# Mutations in a minibinder against general odorant-binding protein 19a

The target was general odorant-binding protein 19a from Acalyptratae.

Target sequence: MKFHLLLVCVAISLGPIPQSEAGVTEEQMWSAGKLMRDVCLPKYPKVSVEVADNIRNGDIPNSKDTNCYINCILEMMQAIKKGKFQLESTLKQMDIMLPDSYKDEYRKGINLCKDSTVGLKNAPNCDPAHALLSCLKNNIKVFVFP

Starting binder sequence: DDDDDDDEELEKILKSKRKANGGLQQLKSDVKDGKISKKEFKRRKQEILLLLAEAAKSLDIDAGALFEMLLELQALIDSVKDMPDN

This is the structural model for those sequences.
């Protein structure tokens, strides 16, 4: 009995999270990104929070540990799978996760990077992830990364 | 991608999504009922996140559903931030 009343109240009073193509707030975007760090940083203990913050700000080093940290994040975003850039999935994810003001610039930059991992599928040290993120940083003016 | 989809791999991924959702709903209930410490909340939060990361491995899993579960989890994190540590 009480749980049915609570469910009704939650559905009515809190309102749903904006459906699909409604704009995501910047706070929601950064919150989701922080949770992805909570998955990936413990897996790569040589990547400090300071290094992760530098990557977020576009300072993208080229080392095995940092590249594989980036790969972990990109896999959670469904942007990369087995070293291969997932163009359509990435475009869909960006429409879901980004505020409306970011979407046009990101869509253009993502398309410019569609071939960034070609030939790198089996490269060592998570090279496809480094190549993809470096391309995105160079082609997206307002660069955001978890 | 172009590689074959292993039915066993997809089944493991779908199970991870179900476990993540079930864990999230139970965590939400326990927070509402005051039945959880901050330490236990943090442990279960991490477990749910790892299950969501596993679920994200298949492009058959809807990205919007995963994102909504992340936002719901963040709302729970915010709700327990002011709880006493003990």
């Amino acid at each position: 009995m009480k749980f049915h009343l609570l469910l009704v109240c939650v559905a009515i009073s809190l309102g749903p999270i904006p459906q699909s193509e409604a704009g995501v707030t910047e706070e929601q975007m950064w919150s989701a990104g922080k949770l992805m760090r909570d998955v990936c940083l413990p897996k790569y203990p040589k990547v400090s929070v300071e290094v992760a913050d530098n990557i977020r700000n576009g300072d993208i080093p080229n080392s095995k540990d940092t590249n594989c940290y980036i790969n972990c994040i990109l896999e959670m975003m469904q942007a990369i799978k087995k070293g291969k850039f997932q163009l359509e999935s990435t475009l869909k994810q960006m429409d879901i996760m980004l505020p409306d003001s970011y979407k046009d610039e990101y869509r253009k930059g993502i398309n410019l990077c569609k071939d960034s991992t070609v030939g790198l599928k089996n490269a060592p040290n998570c090279d496809p992830a480094h190549a993809l993120l470096s391309c995105l940083k160079n082609n997206i003016k307002v660069f955001v990364f978890p | 991608d172009d590689d074959d989809d292993d039915d066993e791999e997809l089944e493991k991924i779908l199970k991870s999504k179900r476990k993540a959702n079930g864990g999230l709903q139970q965590l939400k209930s326990d927070v509402k009922d005051g039945k959880i410490s901050k330490k236990e909340f943090k442990r279960r939060k991490q477990e749910i996140l790892l299950l969501l990361a596993e679920a994200a491995k298949s492009l058959d899993i809807d990205a919007g559903a995963l994102f909504e579960m992340l936002l719901e989890l963040q709302a729970l994190i915010d709700s327990v931030k002011d709880m006493p540590d003990n």

All structures and binding outcomes described here were predicted by computation, and none was measured.

Step 1. Binder Ser79, in helix 3 and without a stable target contact, was mutated to Ile. In this variant, predicted recognition of the target was about equal to that of the running best, the starting design. Ile79 found no contact either, which probably explains the indifference, and it was not kept.

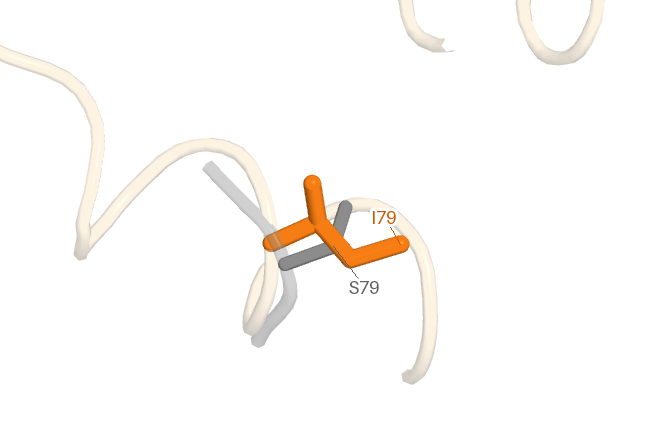
Ser79 to Ile, with the old side chain gray and the new one orange; target residues, blue in close-ups, are too distant to appear here. In every panel, a dashed line is a polar contact in that particular model; the discussion ignores those that don't recur across predictions.

Step 2. Binder Leu49 in helix 2, which rested against target Leu35 and Val39, was mutated to Phe. The variant was predicted to perform far worse than the running best and was dropped. No bound arrangement could be modelled reliably. One possible reason is that this hydrophobic patch fits a leucine but cannot accommodate a rigid aromatic ring.

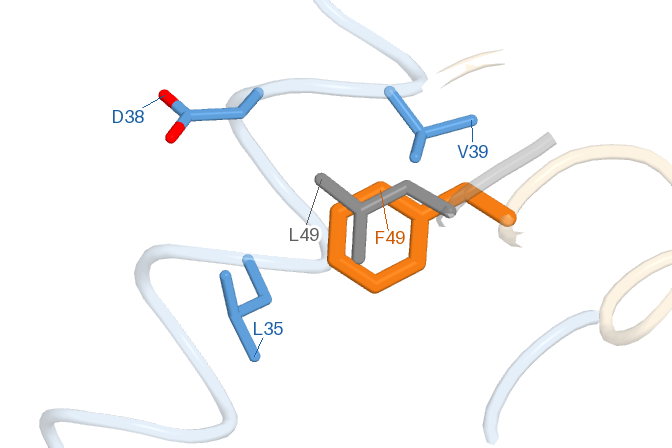
Leu49 to Phe, with target Leu35, Asp38 and Val39.

Step 3. Binder Leu59, in the loop between helices 2 and 3, lay against target Gln78 and Gln86 and was mutated to Pro. Predicted affinity was higher, and the variant became the running best. Pro59 only grazed target Gln78, Lys81, Gln86 and Ser89, and the backbone of binder Ala56 lost its hydrogen bond to target Gln78. These lighter contacts do not explain the gain, though proline may have stiffened the loop in a suitable shape.

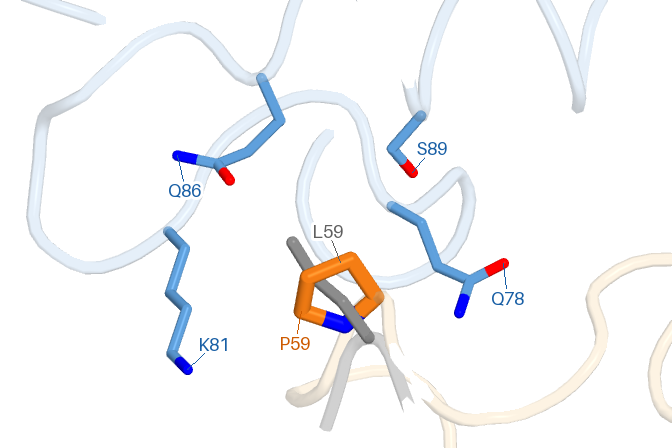
Leu59 to Pro, with target Gln78, Lys81, Gln86 and Ser89.

Step 4. Binder Gln46 to Met in helix 2 was combined with Glu68 to Gln in helix 3. Gln46 had hydrogen-bonded to the backbone of target Asp38, and Glu68 had brushed target Pro18. Predicted recognition matched that of the running best, and the pair was not kept. Met46 leaned on Asp38, while Gln68 had no lasting contact. Packing may have compensated for the lost hydrogen bond.

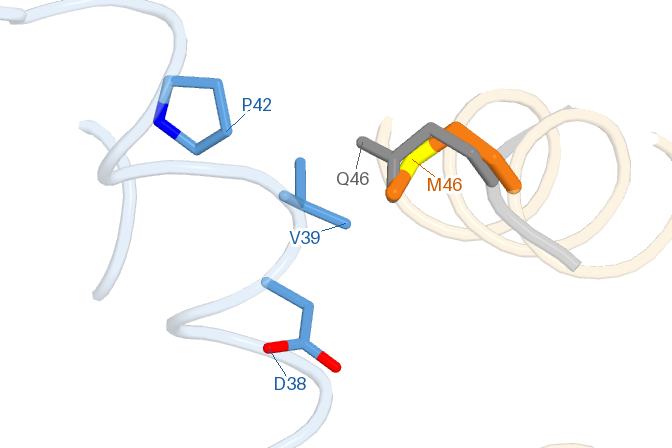
Gln46 to Met, with target Asp38, Val39 and Pro42.

Step 5. Binder Ala56 to Met in helix 2 came with Glu68 to Thr. Ala56 had sat against target Met76, and Glu68 had just reached target Pro18. The variant was predicted to perform far worse than the running best and was dropped. The binder shifted on the target, and the Met56 backbone gained a hydrogen bond to target Gln78 while that of binder Ile61 lost one. Thr68 skimmed target Gly15 and Pro16. Crowding at position 56 is plausible, but the mutations were not separated.

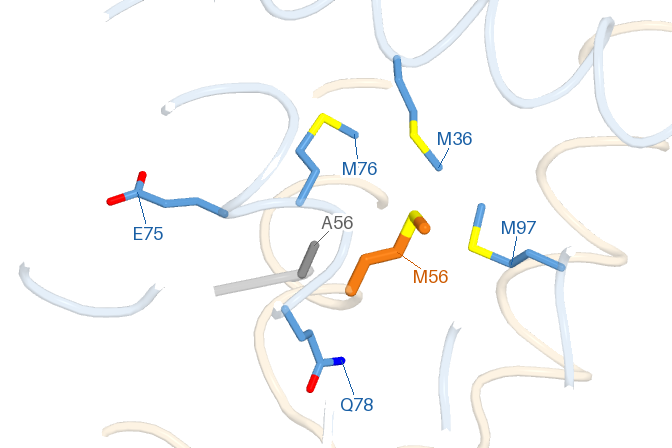
Ala56 to Met, with target Met36, Glu75, Met76, Gln78 and Met97.

Step 6. Binder Ala75, a helix 3 residue with no consistent target contact, was mutated to Met. Computed affinity was similar to that of the running best, which stayed in place. The longer side chain also failed to engage the target, so it probably had little to add.

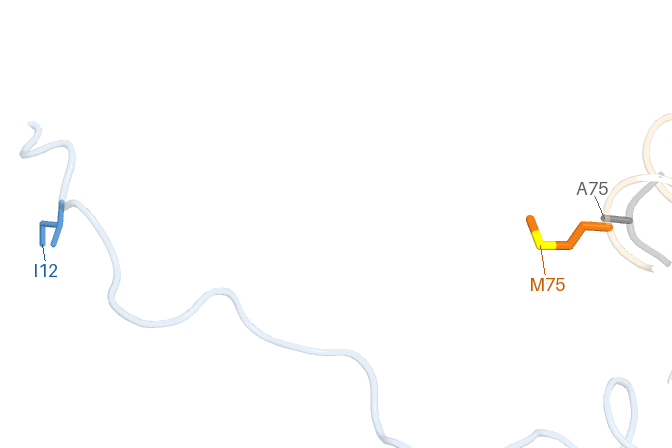
Ala75 to Met, with target Ile12.

Step 7. Binder Glu9 to Asp in helix 1 was paired with Ile77 to Lys in helix 3. The old residues had lightly touched target Lys82 and Leu35, respectively. Predicted recognition was much poorer than in the running best, and both mutations were discarded. Asp9 held no contact, and Lys77 sat near target Lys34. Repulsion between these lysines may have hurt, as may the shorter reach of aspartate.

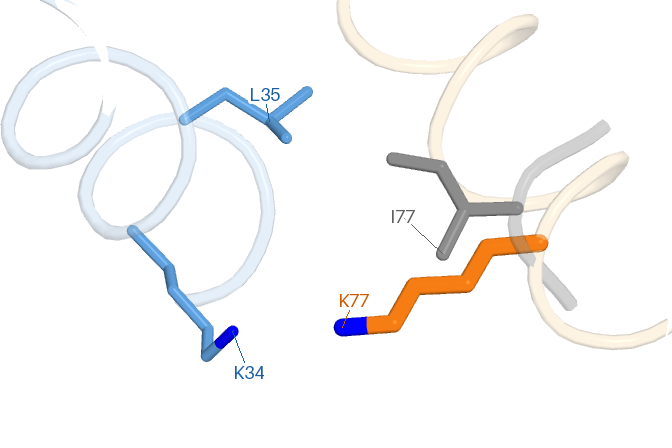
Ile77 to Lys, with target Lys34 and Leu35.

Step 8. Binder Glu68, in marginal contact with target Pro18, was mutated to Ile. The variant was predicted to perform worse than the running best and was not kept. Ile68 made no stable contact, but neither had Gln68 in step 4, so the contacts do not account for the decline. A hydrophobic side chain may be ill suited here.

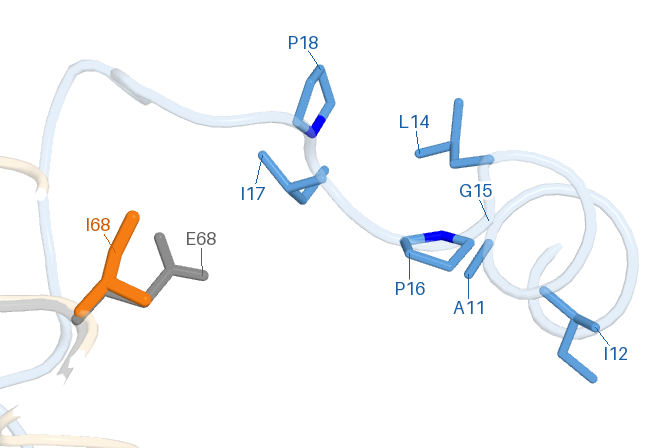
Glu68 to Ile, with target Ala11, Ile12 and Leu14 through Pro18.

Step 9. Binder Ala63 to Gly and Glu68 to Gln were made together in helix 3. Ala63 had grazed target Gln78, Gln93 and Ile96, and Glu68 had grazed target Pro18. Predicted recognition improved, and this variant, which retained Pro59, became the running best. Gly63 kept the same faint contacts, and Gln68 had no persistent partner. Removing a methyl group may have eased a close approach. Gln68 had brought no gain alongside Met46, but neither mutation was tested alone, so the credit belongs to the pair.

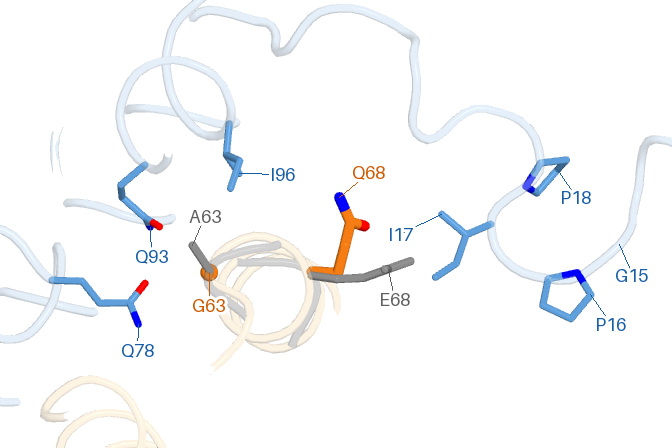
Ala63 to Gly and Glu68 to Gln, with target Gly15 through Pro18, Gln78, Gln93 and Ile96.

Step 10. Binder Gly63, just in reach of target Gln78, Gln93 and Ile96, was mutated to Leu. Predicted affinity was far lower than that of the running best, so glycine stayed. Leu63 pressed against both glutamines, and the backbone of binder Ala56 regained its hydrogen bond to target Gln78. The added bulk probably kept the binder from settling as well, despite the fuller contact.

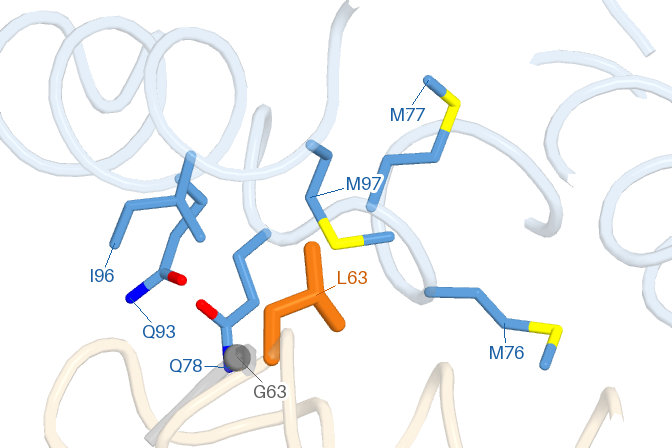
Gly63 to Leu, with target Met76 through Gln78, Gln93, Ile96 and Met97.

Step 11. Binder Ala56 to Thr was combined with Leu71 to Lys in helix 3. The old residues had rested on target Met76 and Gln28, respectively. The variant was predicted to perform far worse than the running best and was dropped. Both contacts survived, and Thr56 added hydrogen bonds to the backbone of target Glu75 and, through its own backbone, to target Gln78. The contacts leave the loss unexplained; branching at position 56 or charge at 71 could be responsible.

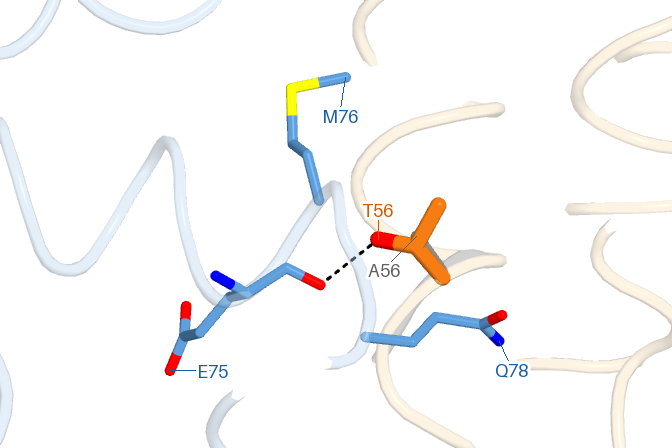
Ala56 to Thr, with target Glu75, Met76 and Gln78.

Step 12. Binder Asp82, late in helix 3 and without a regular target partner, was mutated to Gly. Modelled recognition was about equal to that of the running best, and the mutation was not kept. Gly82 also stayed clear, suggesting that this position matters little to the interface.

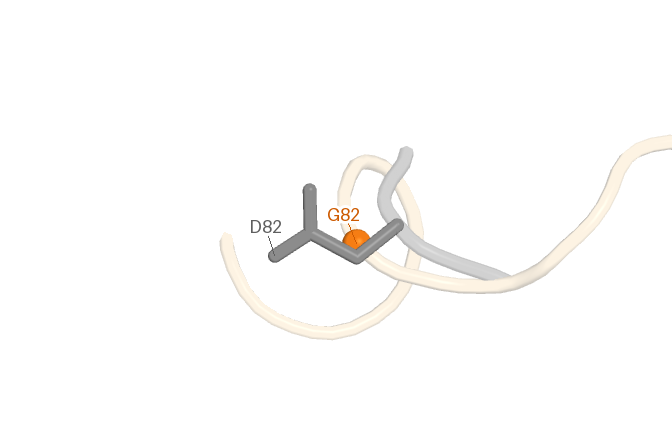
Asp82 to Gly, with no target residue near enough to show.

Step 13. Binder Ala56 to Ser came with Leu73 to Ile in helix 3. Ala56 had lain against target Met76, while Leu73 had no stable contact. The variant was predicted to perform on par with the running best and was not adopted. Ser56 kept the Met76 contact and hydrogen-bonded to the backbone of target Glu75, and Ile73 reached target Leu35. Serine was probably small enough to fit, though the new contacts brought no net benefit.

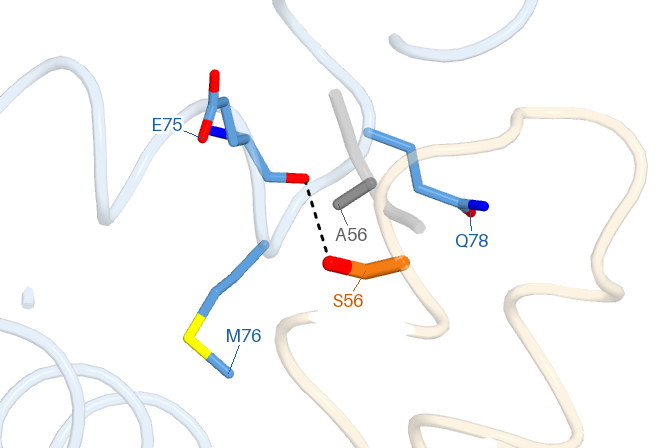
Ala56 to Ser, with target Glu75, Met76 and Gln78.

Step 14. Binder Ala53 in helix 2, nestled against target Val39 and Met76, was mutated to Phe. Predicted affinity was similar to that of the running best, so alanine stayed. Phe53 kept both contacts and added target Lys43 and Cys72, while a salt bridge that the running best made between binder Glu9 and target Lys82 disappeared. The ring apparently had room, and the gains and loss may have cancelled.

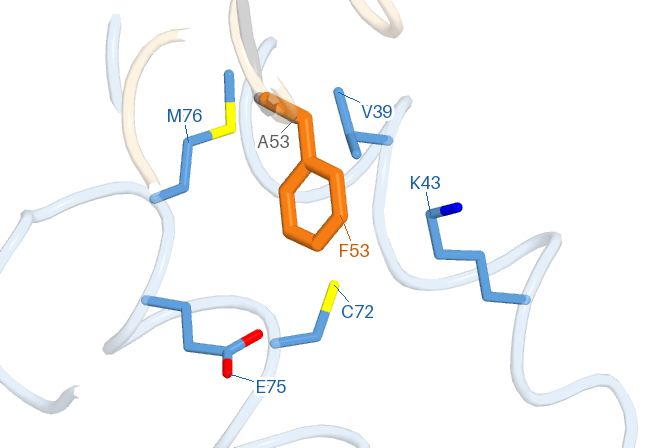
Ala53 to Phe, with target Val39, Lys43, Cys72, Glu75 and Met76.

Step 15. Binder Gln46 to Met and Leu52 to Ile were combined in helix 2. Gln46 had hydrogen-bonded to the backbone of target Asp38, and Leu52 had no lasting contact. Computed recognition was level with the running best, and neither mutation was kept. Met46 only brushed Asp38, as Ile52 did target Met76. As in step 4, the hydrogen bond appeared dispensable.

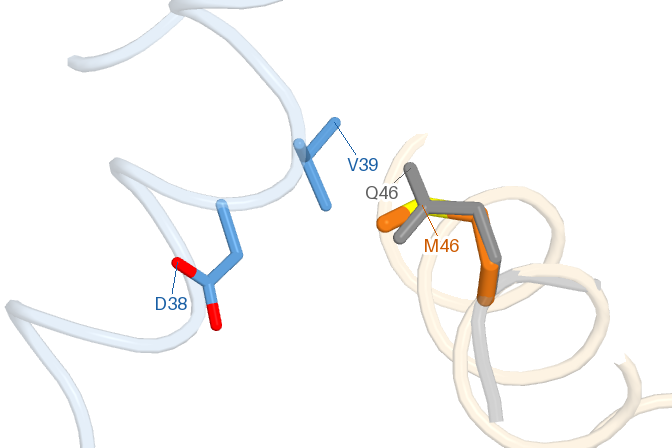
Gln46 to Met, with target Asp38 and Val39.

Step 16. Binder Ala56, against target Met76, was mutated to Glu. The variant was predicted to perform far worse than the running best and was discarded. Glu56 still met Met76 and formed a hydrogen bond to target Gln78. This single mutation supports a size limit at position 56, consistent with the Met, Thr and Ser variants, although negative charge near target Glu75 may also have contributed.

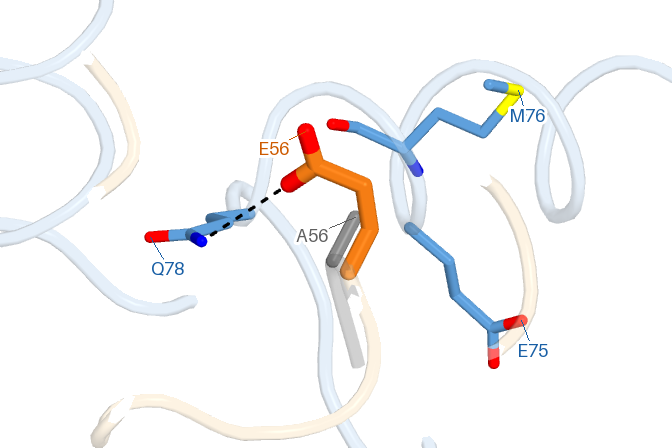
Ala56 to Glu, with target Glu75, Met76 and Gln78.

Step 17. Binder Ala53 to Thr was paired with Gln74 to Leu in helix 3. Ala53 had contacted target Val39 and Met76, and Gln74 had rested on target Ser31. Predicted affinity was far lower than that of the running best, and the pair was dropped. The old contacts remained, Leu74 added target Ala32 and Leu35, and binder Leu70 and Ile77 gained packing against those two residues, respectively. These contacts do not explain the fall. Size alone at position 53 is an unlikely cause, since Phe was tolerated, but threonine's poor fit to helices or the loss of polarity at 74 could have mattered.

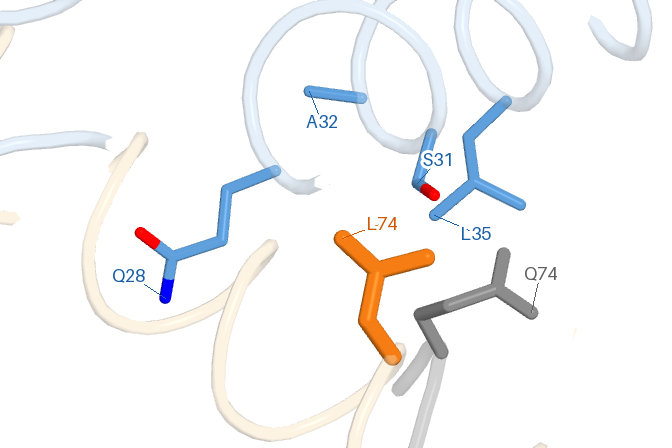
Gln74 to Leu, with target Gln28, Ser31, Ala32 and Leu35.

Step 18. Binder Gly63, in light contact with target Gln78, Gln93 and Ile96, was mutated to Val. Predicted recognition was much poorer than in the running best, and glycine was retained. Val63 lay against both glutamines, the backbone hydrogen bond from binder Ala56 to target Gln78 returned, and binder Glu9 lost its salt bridge to target Lys82. As with leucine, there was probably too little space.

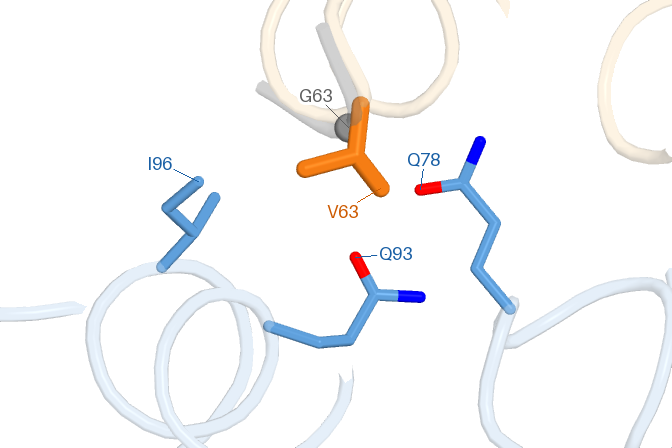
Gly63 to Val, with target Gln78, Gln93 and Ile96.

Step 19. Binder Lys45 in helix 2, which formed a salt bridge with target Asp38, was mutated to Ile. The variant was predicted to perform worse than the running best and was not kept. Ile45 had no stable target contact, making the lost charge pair the likely cause.

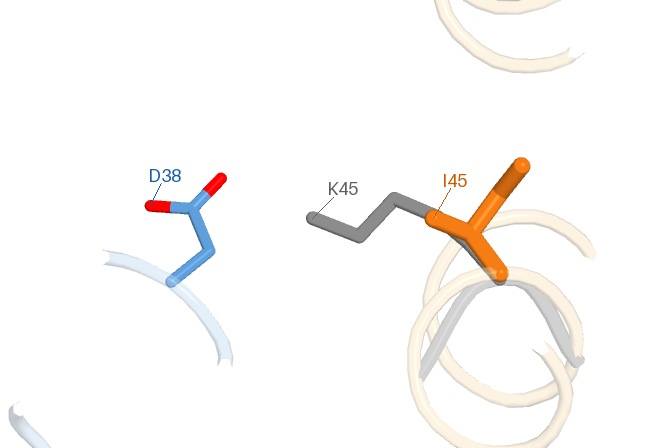
Lys45 to Ile, with target Asp38.

The best design overall came from step 9 and carried Leu59 to Pro, Ala63 to Gly and Glu68 to Gln. It was predicted to bind far better than the starting design, and its interface was modelled with confidence.

Final binder sequence: DDDDDDDEELEKILKSKRKANGGLQQLKSDVKDGKISKKEFKRRKQEILLLLAEAAKSPDIDGGALFQMLLELQALIDSVKDMPDN

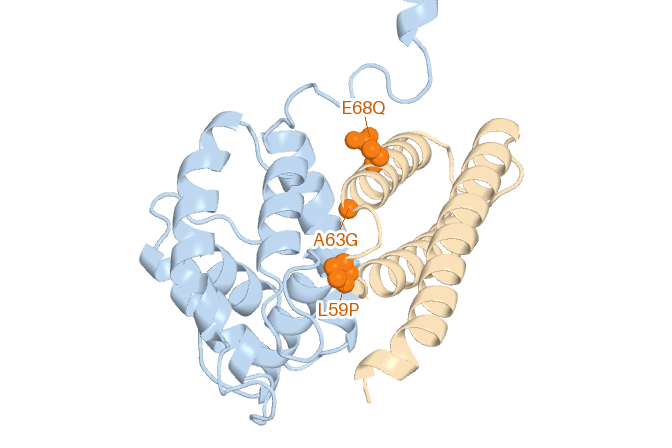
The final complex, with the target pale blue, the binder pale orange and the side chains that differ from the start shown as orange spheres.

The predictions favored a hydrophobic center, with binder Leu49, Ala53, Ala56 and Leu70 covering target Leu35, Val39 and Met76, and binder Phe67 against target Val24, Ala32, Ile96 and Met97. Around it, binder Lys45 and Glu9 paired with the opposite charges of target Asp38 and Lys82, and the backbones of binder Ser58 and Ile61 hydrogen-bonded to target Gln78. Ser58, Ile61, Phe67 and Leu70 were never mutated, so their importance rests on the modelled structure alone.

In the binder, the predictions favored leucine over an aromatic ring at position 49, a positive charge at 45, proline at 59, a small residue at 56, and glycine at 63 together with glutamine at 68. Positions 46, 75, 79 and 82 tolerated the changes tried, and 53 accepted Phe. The clearest things to avoid were bulky side chains at 56 and 63, even when they added contacts, and Phe at 49, with a smaller penalty for Ile at 45 or 68. Lys at 71 or 77, Leu at 74, Thr at 53 or 68 and Asp at 9 also warrant caution, although each was predicted to do poorly only as part of a pair.